# Shaping a minibinder around a phenylalanine on a protoporphyrinogen oxidase

A phenylalanine sits on a short helical stretch of the menaquinone-dependent protoporphyrinogen oxidase from Lentzea, with a second phenylalanine beside it and methionines close by. Our 63-residue minibinder lays its second and third helices against this patch and the neighboring loops.

Target sequence: MAEILVVYATKTGSTREIAEAIAARIRSAAHEVTVLDAADVGSVEPYKAVVLGSALYAARWRPEAVKFLKRNAPALARKPVWLFHSGPLGSDLSAQKAPSKVRELASRIGADQPTTFGGRLTPETAVGFFAKKMAQGSMAGDYRDWDAIELWANNIAEQLVAAR

Starting binder: PSYEELKELRDYLMERAAKVKNEEVRKNMQMETEEFFNKAKTEEQIKYYYEKLQDIKDFASQL

Every structure and binding outcome here is a computer prediction, not a measurement. Each design makes one or two changes to the parent, the best binder so far, and is compared with it.

## The F130 helix and its flanking loops

E32Q in the binder, compared with the parent, produces much looser predicted binding. The parent's E32 lies against the target's F130, that central phenylalanine, and forms a salt bridge with K133. The variant has no reliable pose, so its contacts are unknown. Glutamine probably gives up the charge pairing while offering little in exchange.

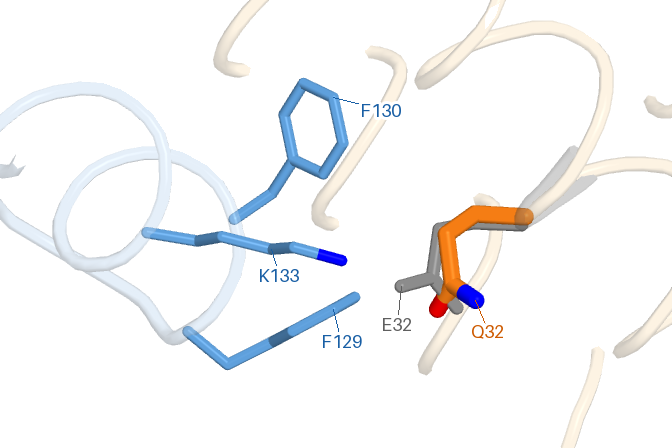
E32Q laid onto the parent's pose near target F129, F130 and K133, with the old side chain gray, the new one orange and the target's residues blue. Each close-up shows one of several predicted models, with close polar atoms joined by dashes; the discussion ignores those that don't recur across predictions.

With I56D+S61N, the binder likely ranks far below the parent, and its placement becomes uncertain. Binder I56 rests on the target's F129 and F130, while S61 touches A58 and hydrogen-bonds to its backbone. A carboxylate against aromatic rings is a plausible liability, but this pair cannot separate the two changes.

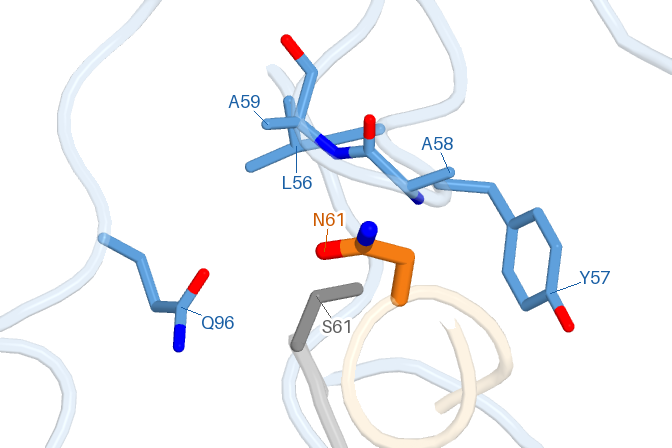
S61N laid onto the parent's pose near target Y57, A58 and A59.

The predicted consequence of E24N is greatly weakened binding. Binder E24 sits against the target's G137 and hydrogen-bonds to both the backbone and side chain of S138. Asparagine is shorter and neutral, so it may be unable to hold this loop, though no dependable pose emerges to confirm that.

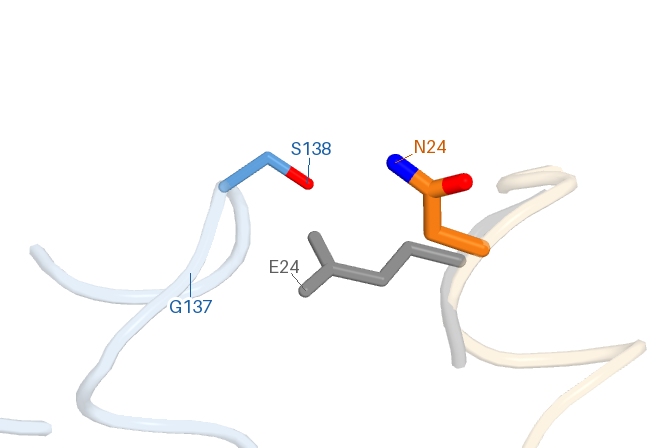
E24N laid onto the parent's pose beside target G137 and S138.

There is reason to expect that I56E makes binding much weaker. This single change replaces the hydrocarbon touching the target's F129 and F130 with a charge, and the model no longer settles on a complex. Burying a carboxylate there would likely strip away its water without supplying a partner.

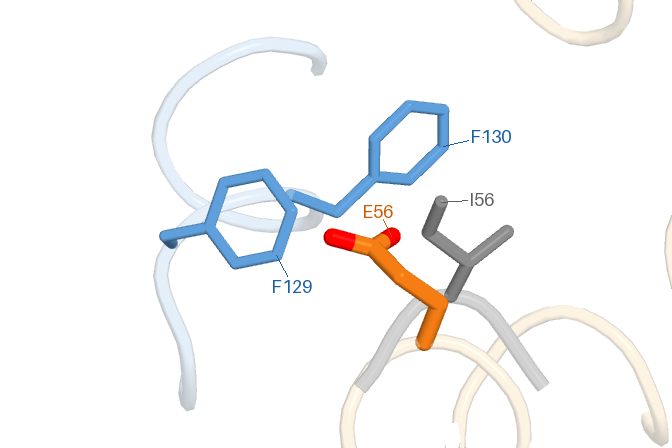
I56E laid onto the parent's pose against target F129 and F130.

E32K, placed in the parent, shifts predicted binding sharply for the worse. The salt bridge gives way to a positive charge where the target's K133 would lie. Repulsion is a reasonable inference, although the binder's position is too uncertain to show it.

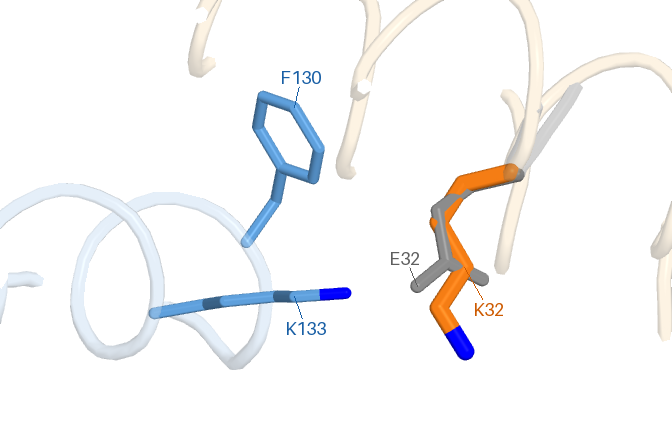
E32K laid onto the parent's pose near target F130 and K133.

E24K+M29S produces far looser modelled binding than the parent, with no trustworthy pose. Lysine cannot accept hydrogen bonds from the target's S138 as glutamate can, and serine removes most of the side chain that binder M29 sets against F130. Either loss could be responsible.

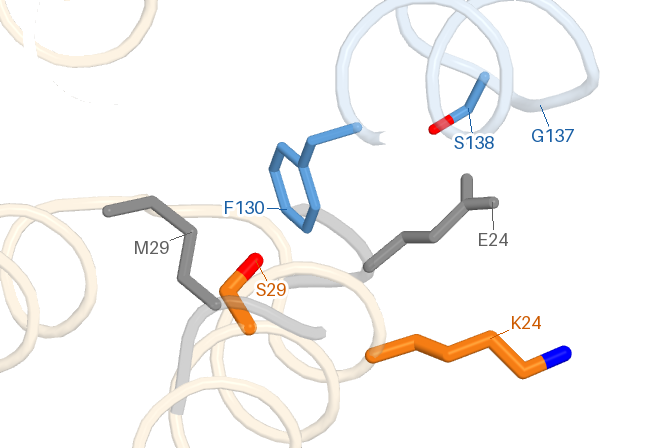
M29S and E24K laid onto the parent's pose near target F130, G137 and S138.

With I56K+S61R, the binder is predicted to rank well below the parent, and its docking is unresolved. Lysine brings a charge to the target's paired phenylalanines, while bulky arginine replaces the small serine at A58. The result fits a need for nonpolar character at binder position 56, without isolating it.

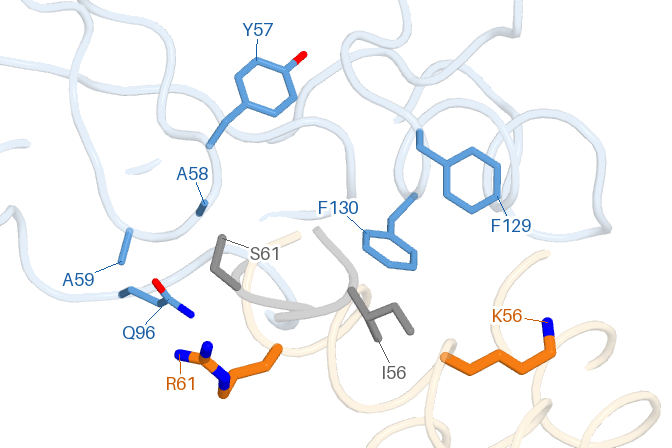
S61R and I56K near target Y57, A58, F129 and F130.

The expected consequence of I56N+L63Y is severely weakened binding, with no clear placement. Binder L63 only grazes the target's Q96 and M139, so the loss of I56 from F129 and F130 is the likelier cause. If so, even an uncharged polar group suits that spot poorly, but the tyrosine may contribute.

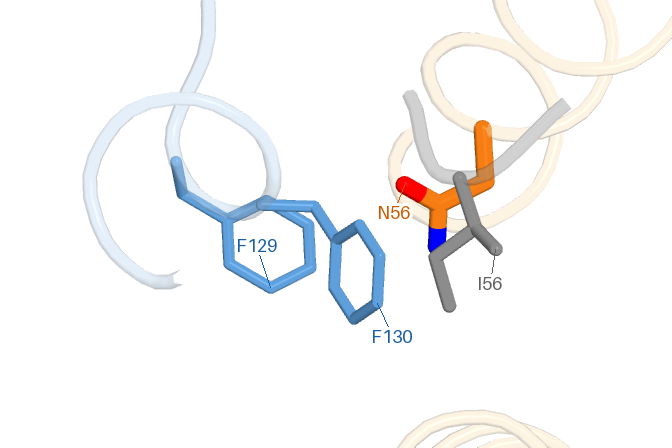
I56N laid onto the parent's pose against target F129 and F130.

## The L89 pocket and the S138 loop

There is reason to expect that E24D+F59V makes binding far weaker, and the model finds no convincing arrangement. Binder F59 nestles among the target's L89, L121, F130, A131 and M134, a pocket that valine would probably leave partly empty. Aspartate meanwhile shortens the reach toward S138, so the blame cannot be assigned.

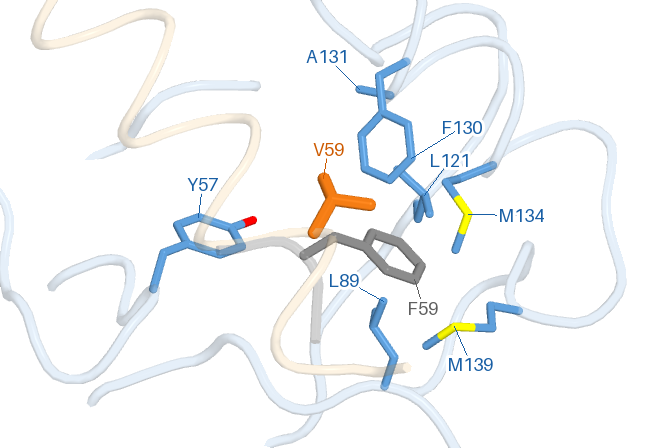
F59V among target L89, L121, F130, A131 and M134.

E24D alone, placed in the parent, shifts predicted binding very unfavorably and leaves the pose undetermined. Aspartate keeps the charge but is one methylene shorter, suggesting that the hydrogen bonds to the target's S138 depend on reach. Since this change is so costly by itself, the previous design tells us little about F59V.

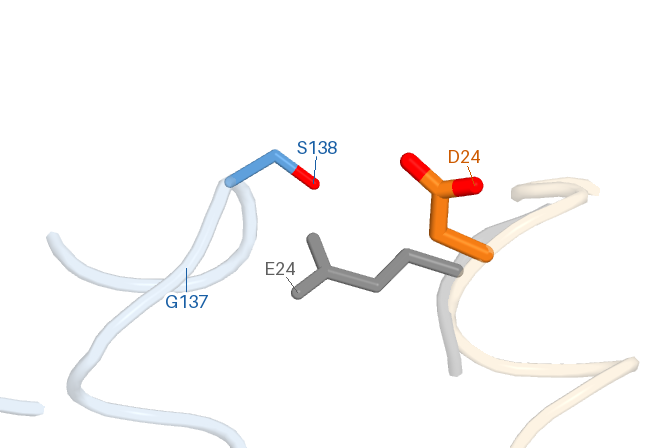
E24D laid onto the parent's pose beside target G137 and S138.

E24D+L63Y likewise produces much looser predicted binding, without a credible complex. A larger ring at the binder's tip, near the target's Q96 and M139, does not make up for the shortened acid. Any effect of the tyrosine itself stays hidden.

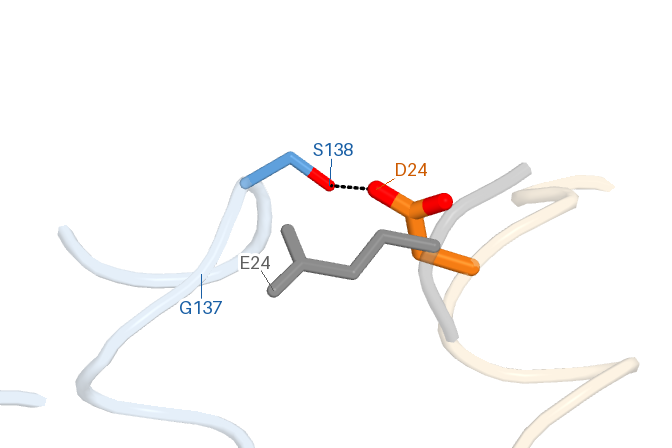
E24D beside target G137 and S138.

With F36Y+F59H, the binder likely ranks far beneath the parent, and where it sits is unclear. Binder F36 leans on the target's F129, and F59 fills the pocket by L89. Both replacements keep a ring but add polarity, which may suit these greasy surfaces poorly, though neither is tested alone.

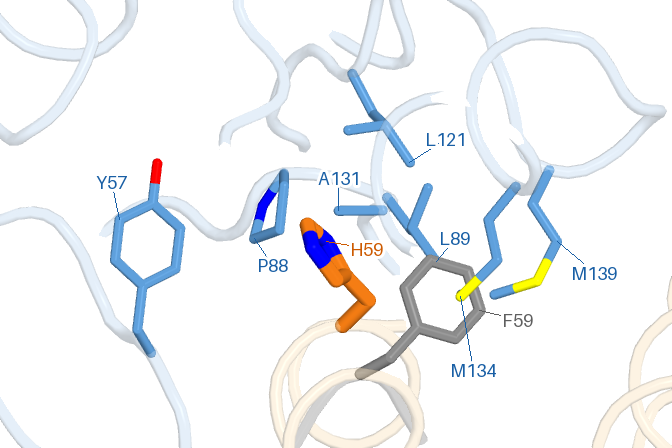
F59H among target Y57, L89, L121, A131 and M134.

## The rim, from M139 to Y57 and K133

The predicted consequence of N22F is strengthened binding. In the loop before the binder's second helix, N22 hydrogen-bonds to the target's S138 and touches M139. Phenylalanine gives up the hydrogen bond and keeps the contact with M139. A broad ring against methionine's flexible, sulfur-bearing side chain is plausibly worth more than an exposed polar bond. This design becomes the parent.

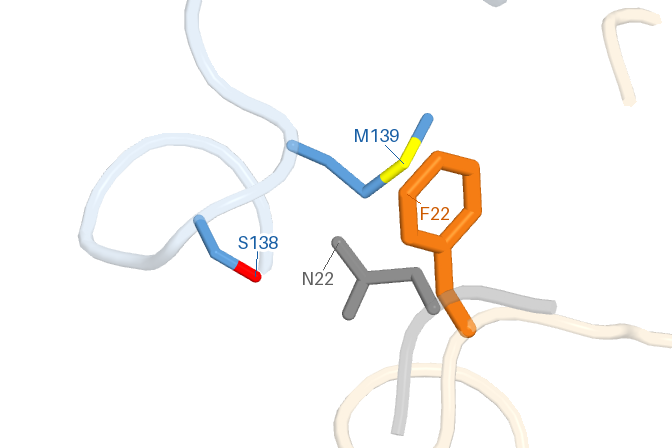
N22F beside target S138 and M139.

There is reason to expect that Q45E+Q62L makes binding stronger. Binder position 45 has no lasting contact with the target before or after. Q62 touches the target's Y57 and L89 and hydrogen-bonds to the backbone of G87. Leucine trades that bond for packing against G87, while keeping the other contacts and a backbone-to-backbone hydrogen bond with L89. Elsewhere, binder E32 loses touch with F130.

A better nonpolar fit at position 62 is the natural reading, but an indirect effect of the new charge at 45 cannot be excluded. Both changes carry forward into the new parent.

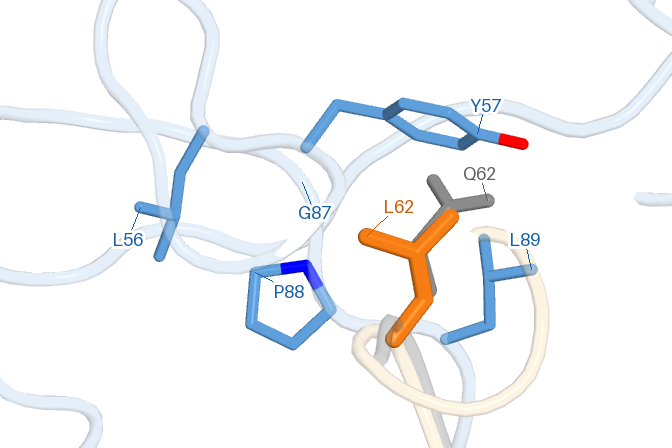
Q62L among target Y57, G87, P88 and L89.

E32F, placed in this parent, leaves predicted binding about where it was. The salt bridge disappears, and the ring instead lies against the target's F129, F130 and K133. Hydrogen bonds from binder N28 to K133 and from binder D55 to the F130 backbone are also lost. New packing seems to offset these losses, which glutamine and lysine apparently could not do in the starting binder. The parent keeps E32.

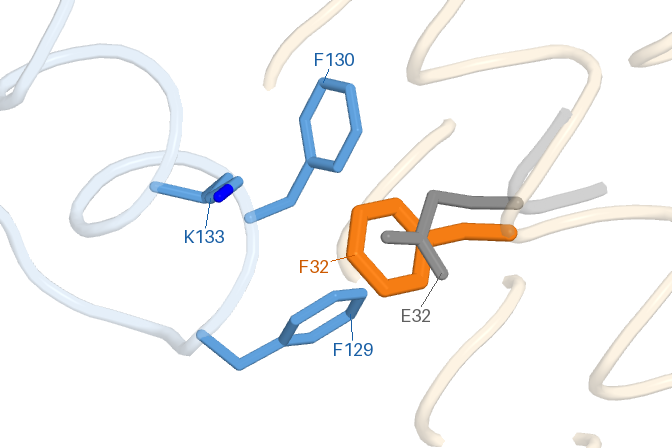
E32F against target F129, F130 and K133.

F22L+V25I produces far looser modelled binding than the parent, with no well-defined pose. Binder F22 now rests on the target's S138 and M139, and V25 on M134 and M139. Leucine may cover less surface, or isoleucine may crowd the methionines. Either way, staying hydrophobic is not enough, and the pair is dropped.

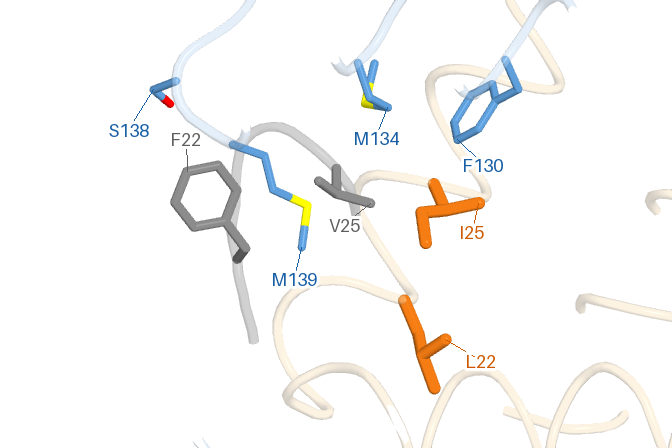
V25I and F22L laid onto the parent's pose near target M134, S138 and M139.

With A18E, the binder likely ranks alongside the parent. This position is on the binder's first helix, and neither alanine nor glutamate makes a persistent contact with the target, which fits the neutral result. The change is not kept.

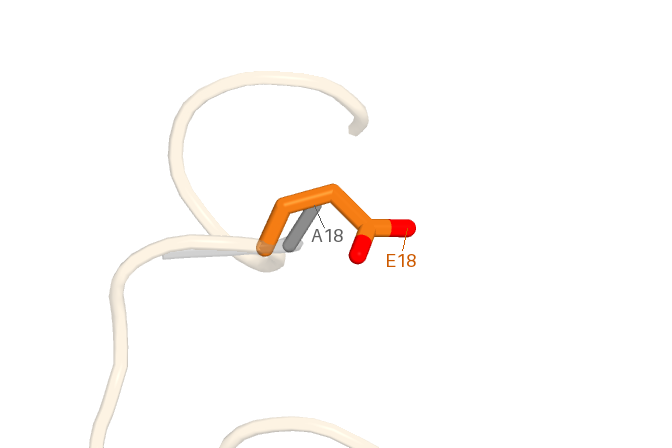
A18E, with no target residue close enough to be drawn.

## The whole interface

The best design carries N22F+Q45E+Q62L. It is predicted to bind far better than the starting binder, and its interface is modelled with confidence.

Final binder: PSYEELKELRDYLMERAAKVKFEEVRKNMQMETEEFFNKAKTEEEIKYYYEKLQDIKDFASLL

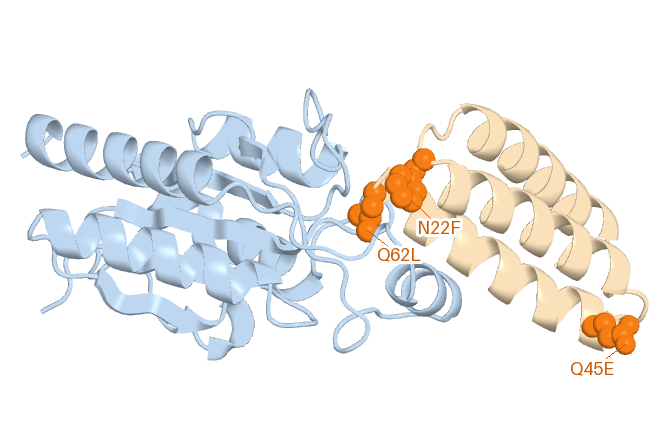
The final complex, with the target pale blue, the binder pale orange and the side chains that differ from the start as orange spheres.

The predictions favor a nonpolar face over the target's F129, F130 and M134, supplied by the binder's V25, M29, F36, I56 and F59. Isoleucine at 56 fares far better than every charged or polar replacement, though only glutamate is tried alone. F59 fills the pocket by the target's L89 and L121 and looks worth keeping, but its replacements all come with other changes.

Among the binder's polar positions, the predictions favor glutamate at 24, with the length and hydrogen-bond acceptors to engage the target's S138. Position 32 can either pair with the target's K133 through glutamate or cover the nearby rings with phenylalanine.

At the rim, they favor an aromatic ring at binder position 22 against the target's M139 and, with less certainty, leucine at 62 against Y57 and L89. They argue against polar side chains at 56, shorter ones at 24, glutamine or lysine at 32, and assuming that similar hydrophobic residues are interchangeable beside the target's methionines.